Biochemist: The target is head decoration protein, or possibly one domain of it.

Target sequence: MTTETYSPDDFILGPDLVVTTVGHFQGGINVPRLTPIMLDATVGTFKVWDGSVGKAIGLTATAVNTGSSSADCSYGPYYKSGSFRYTAINWGTVTDVAKRKSAFAGTPISVG

Starting binder sequence: SITVNRYSKHRIEVIVDGRYSVDIEVKDGKVILVFRDENGNVLQRRELPLDNGRVSPSVRDRAIAISKDFFREYSGLKNYHQLEVILIKFLLQQ

Folding the sequences together gives this model.
Amino acid sequence: MTTETYSPDDFILGPDLVVTTVGHFQGGINVPRLTPIMLDATVGTFKVWDGSVGKAIGLTATAVNTGSSSADCSYGPYYKSGSFRYTAINWGTVTDVAKRKSAFAGTPISVG
Amino acid sequence: SITVNRYSKHRIEVIVDGRYSVDIEVKDGKVILVFRDENGNVLQRRELPLDNGRVSPSVRDRAIAISKDFFREYSGLKNYHQLEVILIKFLLQQ
């Protein structure tokens, strides 16, 4: 028997409903929780957001660690809506603030 | 706060604010959910048959929905995204 305790998360900015669902992540992903993700338009699985303006569609709800091959997909939870603290998001290699602020444009995710 | 007691690979207990809990076990061809109050009294018991011996996406989503409905009605849980993530992770491993 093991026991874990979870304190309330502080990265949710408002009373907006955070919606969590299951996504199909492509192989070769190794990222922490709250990493922006985007749809791979060719194969329809999720990948790490690459900085394309307006192309982020969600945030990882847990760390995502898929297999080393690009074909090693796996399922995991992600957030598809909600208001999230800018400083809590793991932006990866994308450093441009204007790109970060517009990543989720047109989605039910807002960043503040 | 949420406390998770992992009794086995196939059984967890999730306690919300030390007041209400769900004990979820996958055994005997079903997902068994037992909801209790802070004194351990059973408030609700649900059993969901497995789909071809598996916790299919349909069975998983039903188990999660039942759990969310219970905690919304009894505890007023405001931060239920943590509950959802915990349940998704457990049920995906079954």

Structural biologist: Every structure and outcome here comes from computational prediction, and none from a laboratory measurement.

Biochemist: The starting design is our reference until a variant beats it. The binder's Leu92, in its second helix, rests on target Tyr75. Does Leu92Ile gain or lose affinity?

Structural biologist: Neither; predicted affinity is conserved, so the reference stays. Ile92 only grazes target Tyr75 and Gly76, but a similarly sized hydrophobic side chain apparently serves as well.

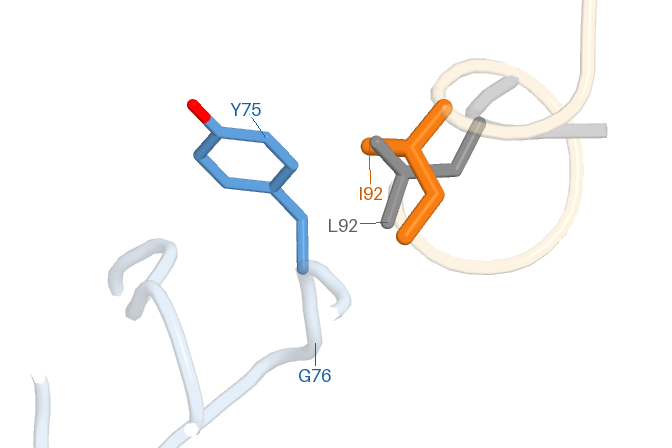
Leu92Ile near target Tyr75 and Gly76, with the old side chain gray, the new one orange and target residues blue. Throughout, dashed lines are the polar contacts of just the one model drawn; some don't hold up in repeat predictions, and the text doesn't count them.

Biochemist: In the same helix, binder Glu84 lies against target Thr20. What does Glu84Lys do to the strength of the complex?

Structural biologist: Nothing notable in the prediction, and we keep glutamate. Lysine still leans on Thr20 and hydrogen-bonds to its backbone. Tolerating a reversal suggests that charge matters little here.

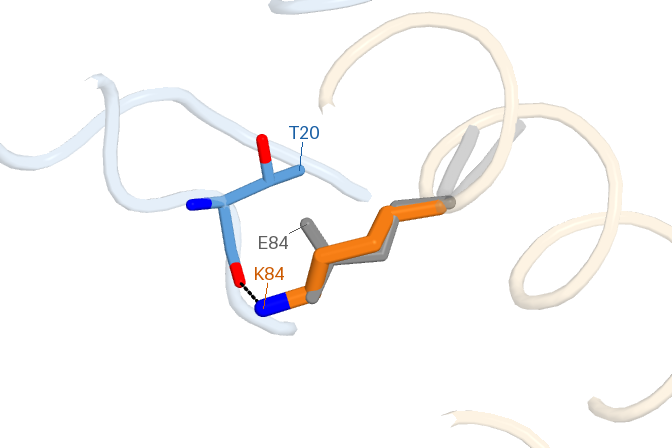
Glu84Lys beside target Thr20.

Biochemist: Back at binder Leu92, on target Tyr75, does binding go down with Leu92Gln?

Structural biologist: Yes, predicted binding falls, so leucine stays. The variant has no reliable docked arrangement from which to read contacts. Since isoleucine is tolerated, a polar amide may be a poor substitute for a hydrophobic group here.

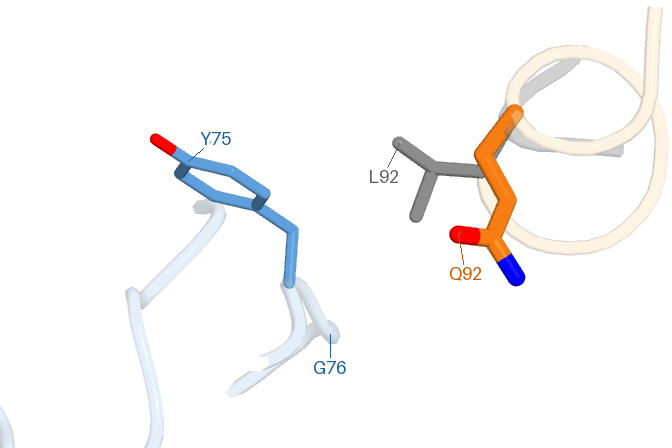
Leu92Gln laid onto the earlier design's pose, with target Tyr75 and Gly76.

Biochemist: Binder Thr3, in the first strand, only brushes target Thr3, Glu4 and Thr5. Should Thr3Ser be avoided?

Structural biologist: Not necessarily; it is predicted to be neutral, and the reference is unchanged. Serine skims target Glu4 and Thr5, while binder Arg60 picks up target Val22. The missing methyl group probably contributes little.

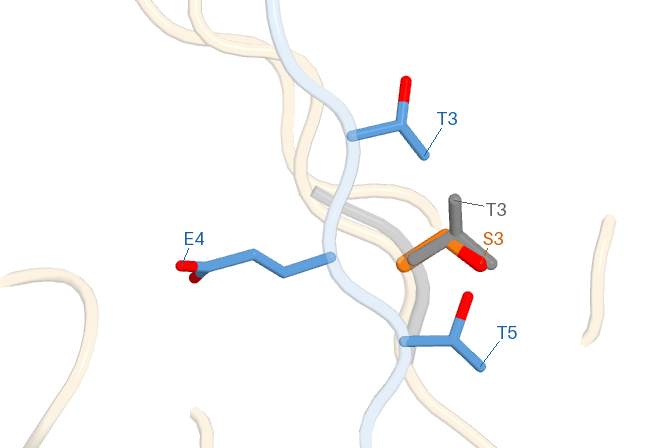
Thr3Ser near target Thr3, Glu4 and Thr5.

Biochemist: Binder Val85, in the second helix, sits loosely by target Thr20, Ala61, Thr62, Pro77 and Tyr79. Where does Val85Pro land relative to the reference?

Structural biologist: Above it in predicted binding, making it the new reference. Proline settles against Thr20, Ala61, Pro77 and Tyr79. Binder Asn79 also gains a backbone hydrogen bond with target Asp9, and binder Tyr80 meets target Pro8. Proline often disrupts helices, but here its compact ring and restricted backbone may seat the helix more closely.

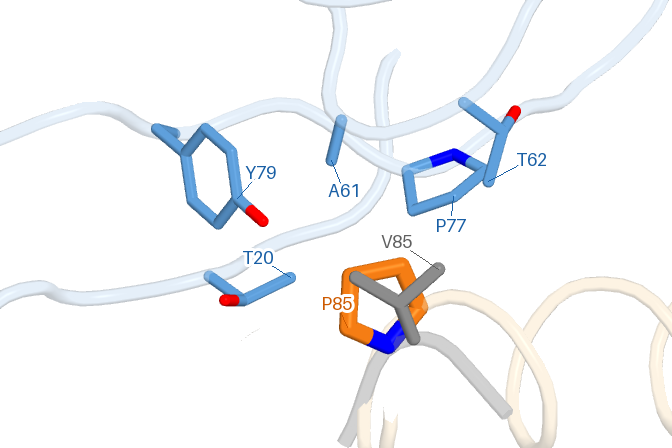
Val85Pro among target Thr20, Ala61, Thr62, Pro77 and Tyr79.

Biochemist: Take that binder Tyr80, lying on target Pro8. Does Tyr80Ser gain or lose affinity?

Structural biologist: It loses predicted affinity, so tyrosine stays. Serine makes no lasting target contact, binder Asn79 loses its bond to target Asp9, and binder Gln82 leaves target Tyr6 and Arg33. Aromatic rings pack well on proline, and this one may steady the surrounding helix.

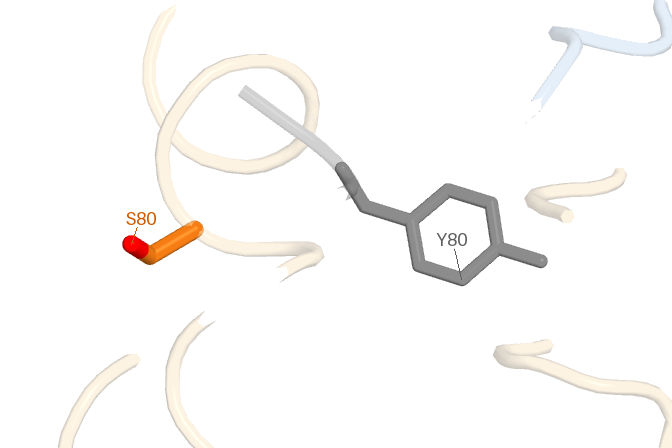
Tyr80Ser, with the old binder laid onto the new pose and no target residue close enough to draw.

Biochemist: Further along that helix, binder Lys89 touches target Thr62 and hydrogen-bonds to the backbone of Ala63. What does Lys89Met do to the complex?

Structural biologist: It strengthens the modelled complex and becomes the reference. Methionine gives up those contacts and lies on target Pro77. A flexible nonpolar chain suits that ring, and probably costs less to shield from water than a charged one.

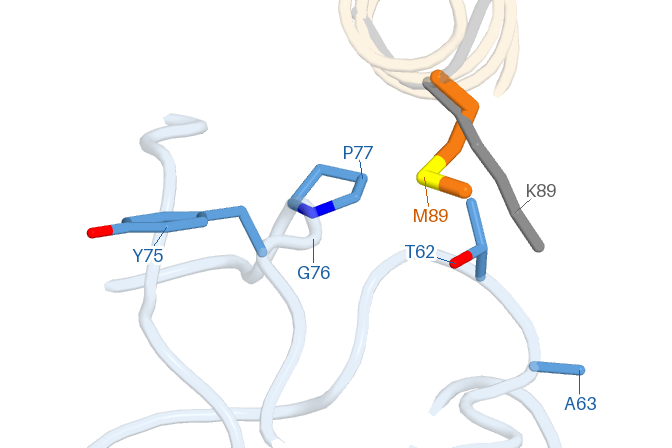
Lys89Met with target Thr62, Ala63, Tyr75, Gly76 and Pro77.

Biochemist: In the first strand, binder Ile2 pairs its backbone with target Tyr6 and also packs against it. Does Ile2Val lower binding?

Structural biologist: Yes, in the prediction, so isoleucine remains. Valine keeps the backbone bond but not the packing. Binder His81 gains contact with target Pro15, yet binder Asn79 and His81 lose backbone bonds to target Asp9, and binder Tyr80 leaves target Pro8. The cost may lie in this shift of the helix.

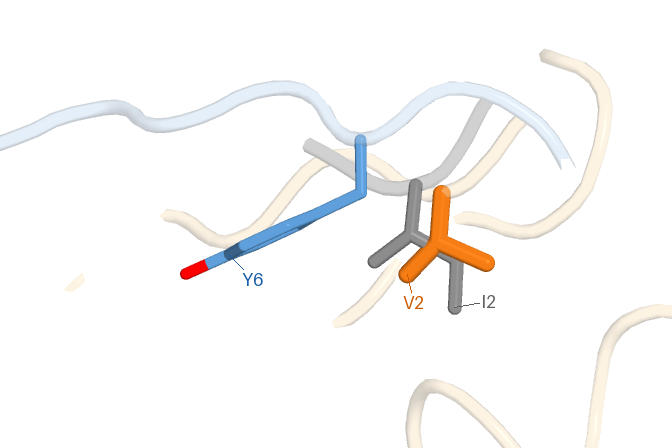
Ile2Val beside target Tyr6.

Biochemist: Along that strand, binder Arg6 pairs its backbone with target Thr2 and forms a salt bridge with target Glu4. Should Arg6His be avoided?

Structural biologist: Not necessarily; computed binding is level, and the reference stands. Histidine keeps the pairing and hydrogen-bonds to Glu4, though binder Asn5 slips off target Met1. A full positive charge seems dispensable.

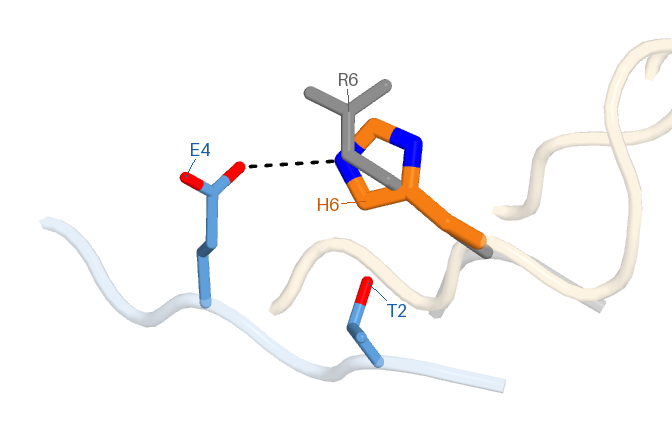
Arg6His with target Thr2 and Glu4.

Biochemist: Return to binder Ile2, paired with and packed against target Tyr6. Where does Ile2Thr land?

Structural biologist: Far below the reference in predicted binding, so it is dropped. Only the backbone bond survives, and the helix loses the same contacts with target Pro8 and Asp9 as with valine. Threonine resembles valine in shape, so its polar hydroxyl may explain the larger penalty.

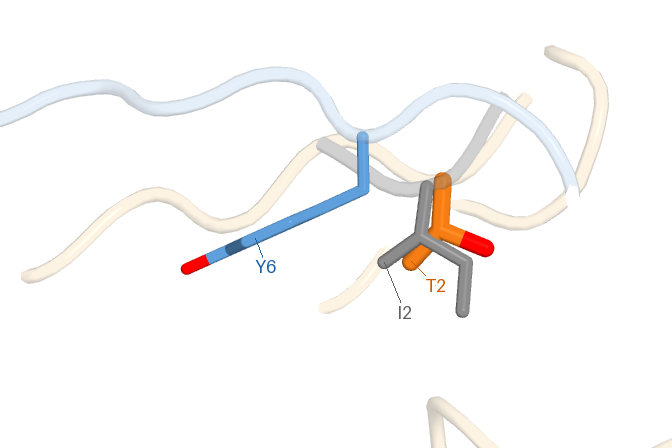
Ile2Thr beside target Tyr6.

Biochemist: Binder His81, in the second helix, hydrogen-bonds with target Asp9 and Tyr79 and touches Phe11, Ile12 and Val18. Does His81Leu gain or lose affinity?

Structural biologist: It gains predicted affinity and is our new reference. Leucine nestles against target Pro15 and Val18. Binder Leu77 reaches Pro15 too, binder Arg60 meets target Val22, and binder Lys68 bonds to the Val18 backbone. The binder's Asn79 backbone bond, Tyr80 packing and Arg6 salt bridge all go. I infer that a better fit to this nonpolar patch outweighs those losses.

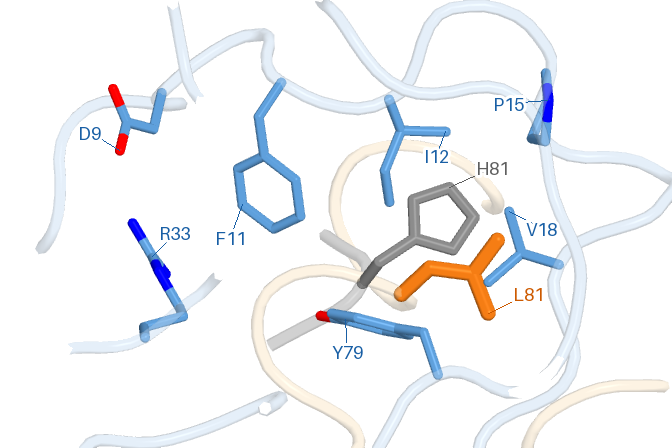
His81Leu among target Asp9, Phe11, Ile12, Pro15, Val18, Arg33 and Tyr79.

Biochemist: In this reference, binder Ile2 still pairs with and rests on target Tyr6. What does Ile2Ala do to the complex?

Structural biologist: Nothing notable to its predicted strength, and we keep isoleucine. Alanine holds only the backbone bond, while binder Lys78 loses packing on target Ile12 and binder Gln82 on target Pro8. So side-chain bulk is not always needed. Perhaps the difference is that the helix contacts disturbed by valine and threonine are already absent from this reference.

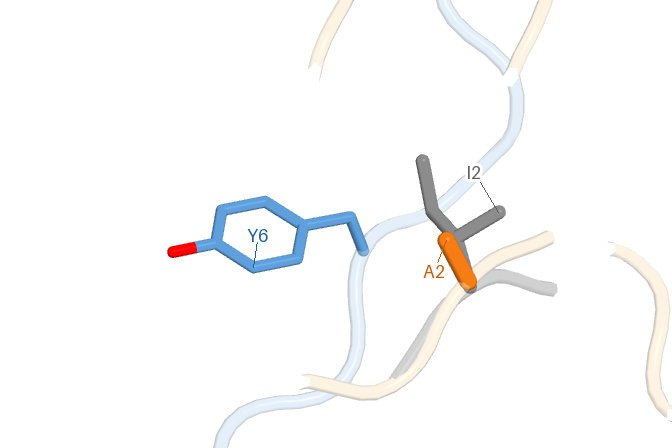
Ile2Ala beside target Tyr6.

Biochemist: Binder Arg6 pairs with target Thr2, binder Arg60 in the first helix touches target Val22, and binder Ile86 in the second touches target Tyr6. Does binding go down with Arg6Val, Arg60Ile and Ile86Val together?

Structural biologist: Yes, predicted binding drops steeply, and none is kept. Each new residue retains its partner, but binder Lys78 loses a salt bridge with target Asp10, binder Leu77 leaves target Pro15, and binder Asn5 leaves target Met1. Other contacts form, so this doesn't readily explain the size of the drop, and no single replacement can be blamed.

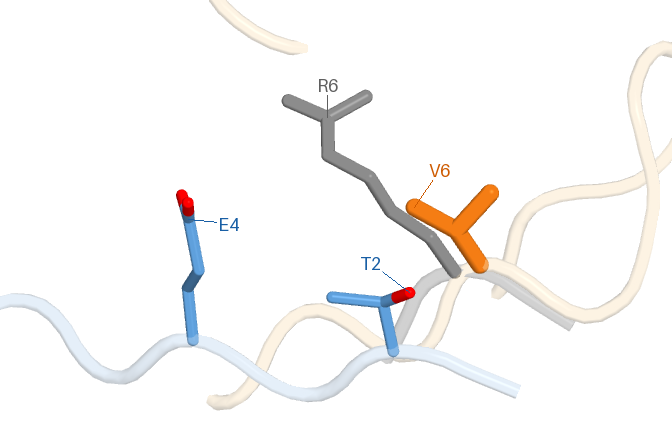
Arg6Val with target Thr2 and Glu4.

Biochemist: Binder Asn5 touches target Met1 and hydrogen-bonds to target Thr3, binder Arg6 pairs with target Thr2, and binder Gln44, in the fifth strand, has no stable target contact. Should the combination of Asn5His, Arg6His and Gln44Glu be avoided?

Structural biologist: No, it boosts predicted binding, and all three enter the reference. His5 keeps asparagine's contacts and adds packing on Thr3. His6 keeps the pairing, lies on Thr2 and hydrogen-bonds to target Glu4. Glu44 makes no stable contact. Rings offering both surface and hydrogen bonds may suit this polar strand, but the credit belongs to the set; Arg6His alone is neutral on an earlier reference.

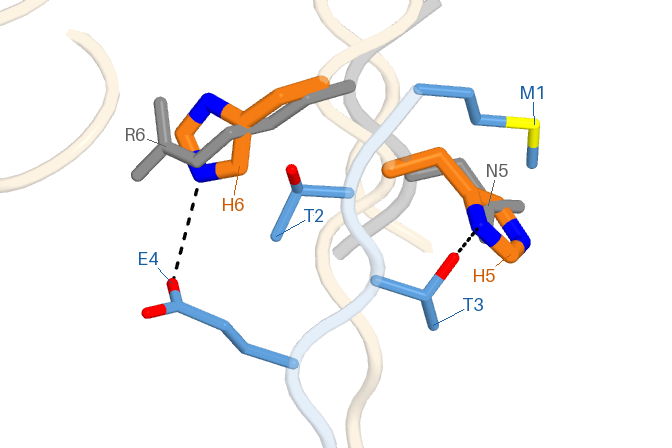
Asn5His and Arg6His along target Met1, Thr2, Thr3 and Glu4.

Biochemist: Binder His5 now sits on target Met1 and Thr3, binder Leu81 on target Ile12, Pro15 and Val18, and binder Ile88 on target Thr20 and Pro77. Where does a variant with His5Val, Leu81Trp and Ile88His land?

Structural biologist: Far below the reference in the prediction, so we leave it. Val5 keeps only Met1, and His88 touches target Val22 and Pro77. Trp81 leaves Pro15 and reaches target Asp9 and Phe11, much as histidine does. Binder Arg60 and Lys68 lose their holds on target Val22 and Val18. The bulky ring may shift the helix back, though its effect isn't isolated.

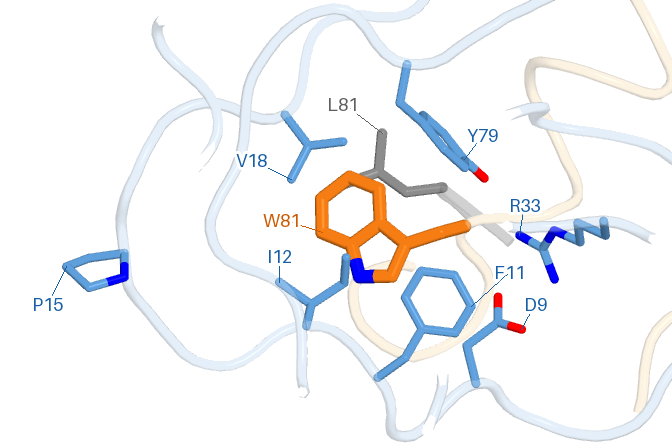
Leu81Trp among target Asp9, Phe11, Ile12, Pro15, Val18, Arg33 and Tyr79.

Biochemist: Binder Pro85 currently rests on target Ala61 and Pro77. Does Pro85Ile gain or lose affinity?

Structural biologist: It loses a great deal of predicted affinity, so proline stays. Isoleucine touches target Ala61 and Tyr79, but binder Lys68 loses its bond to target Val18, and binder Lys78 its bonds to target Asp10 and Ile12. The branched chain may push the helix out of position.

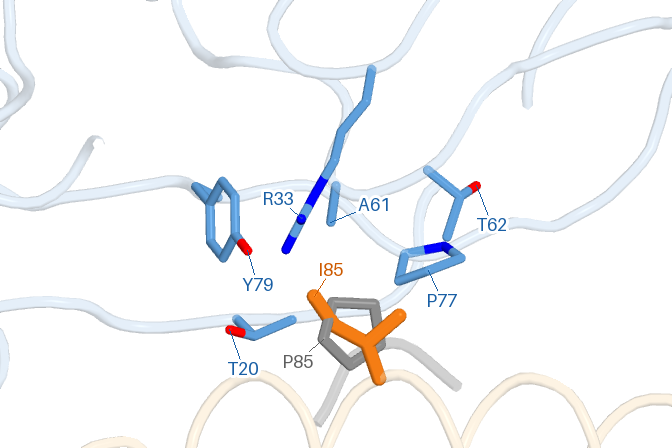
Pro85Ile among target Thr20, Arg33, Ala61, Thr62, Pro77 and Tyr79.

Biochemist: What does Pro85Val, restoring the binder's starting residue beside target Ala61 and Pro77, do to the complex?

Structural biologist: It greatly weakens the modelled complex and is not kept. Valine hardly reaches the target, binder Lys68 again loses its bond, and binder Ile2 and His6 lose packing on target Tyr6 and Thr2. Valine is close to proline in size, so shape or backbone geometry probably matters.

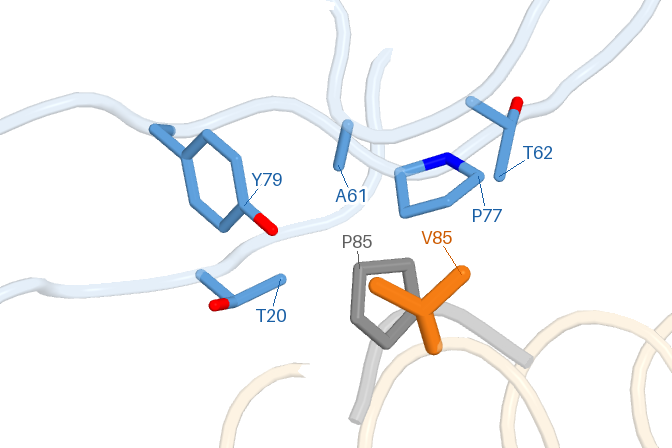
Pro85Val near target Thr20, Ala61, Thr62, Pro77 and Tyr79.

Biochemist: Binder Gln82, in the second helix, hydrogen-bonds to the backbone of target Ser7 and Asp9 and touches Pro8 and Phe11. Does Gln82Tyr reduce binding?

Structural biologist: Yes, computed binding goes down, and glutamine remains. Tyrosine lies against target Tyr6, Pro8, Phe11 and Arg33 but lacks those hydrogen bonds, and binder Lys78 loses its bond to target Ile12. This loop's exposed backbone seems to prefer an amide partner to extra aromatic surface.

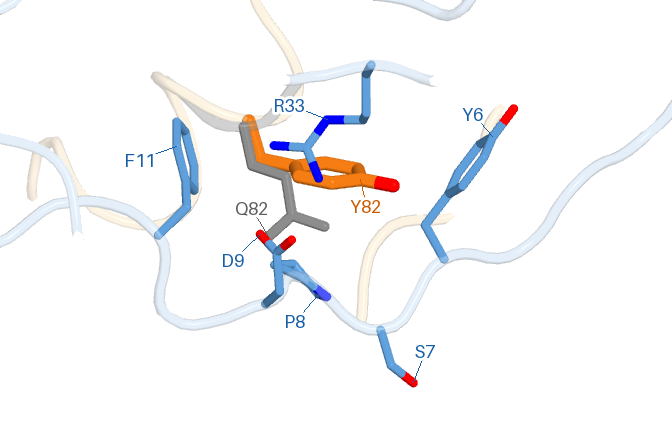
Gln82Tyr among target Tyr6, Ser7, Pro8, Asp9, Phe11 and Arg33.

Biochemist: Consider binder Pro85 on target Ala61 and Pro77 again. Should Pro85Leu be avoided?

Structural biologist: Yes, predicted binding falls sharply, and the reference holds. Leucine touches both, plus target Thr62, yet binder Arg60, Lys68 and Leu77 lose their contacts with target Val22, Val18 and Pro15. As with valine and isoleucine, hydrophobicity seems unable to replace the way proline positions the helix.

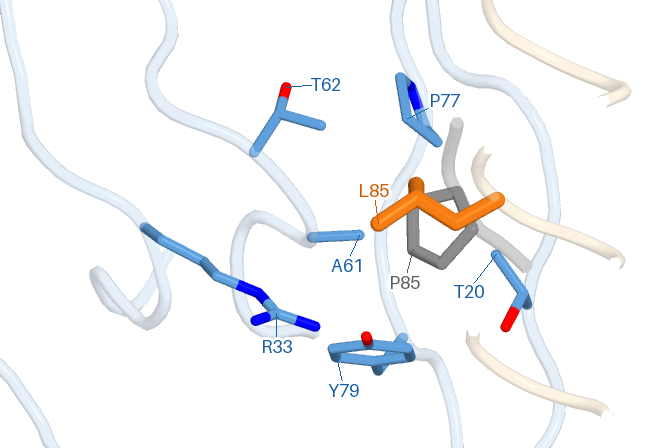
Pro85Leu among target Thr20, Arg33, Ala61, Thr62, Pro77 and Tyr79.

Biochemist: Which design is best overall?

Structural biologist: The one carrying Asn5His, Arg6His, Gln44Glu, His81Leu, Val85Pro and Lys89Met. Its interface is confidently modelled, and its predicted binding far exceeds the starting design's.

Final binder sequence: SITVHHYSKHRIEVIVDGRYSVDIEVKDGKVILVFRDENGNVLERRELPLDNGRVSPSVRDRAIAISKDFFREYSGLKNYLQLEPILIMFLLQQ

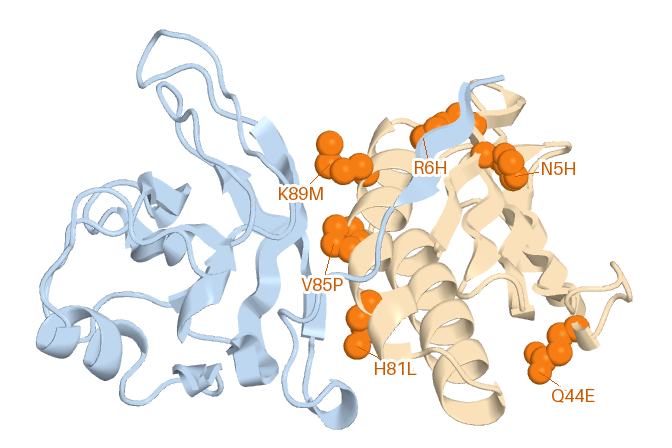
The whole final complex, with the target pale blue, the binder pale orange and side chains that differ from the start as orange spheres.

Biochemist: What does this target want from a binder?

Structural biologist: The predictions favor a strand and a helix working together. Binder positions 2, 4 and 6 pair their backbones with target Tyr6, Glu4 and Thr2. Histidines at 5 and 6 fit this strand, though their benefit appears only together with Glu44.

On the helix, they favor proline at 85 against target Ala61 and Pro77, leucine at 81 against target Ile12, Pro15 and Val18, and methionine at 89 against target Pro77. Polar partners suit the nearby target loop: binder Gln82 bonds to the Ser7 and Asp9 backbone, and binder Lys78 pairs with Asp10. Binder positions 3 and 84 look tolerant.

They disfavor valine, isoleucine or leucine at 85, tyrosine at 82 and, on earlier references, glutamine at 92, serine at 80 and valine or threonine at 2. A replacement is best judged across the whole interface, since new local contacts can come with losses elsewhere.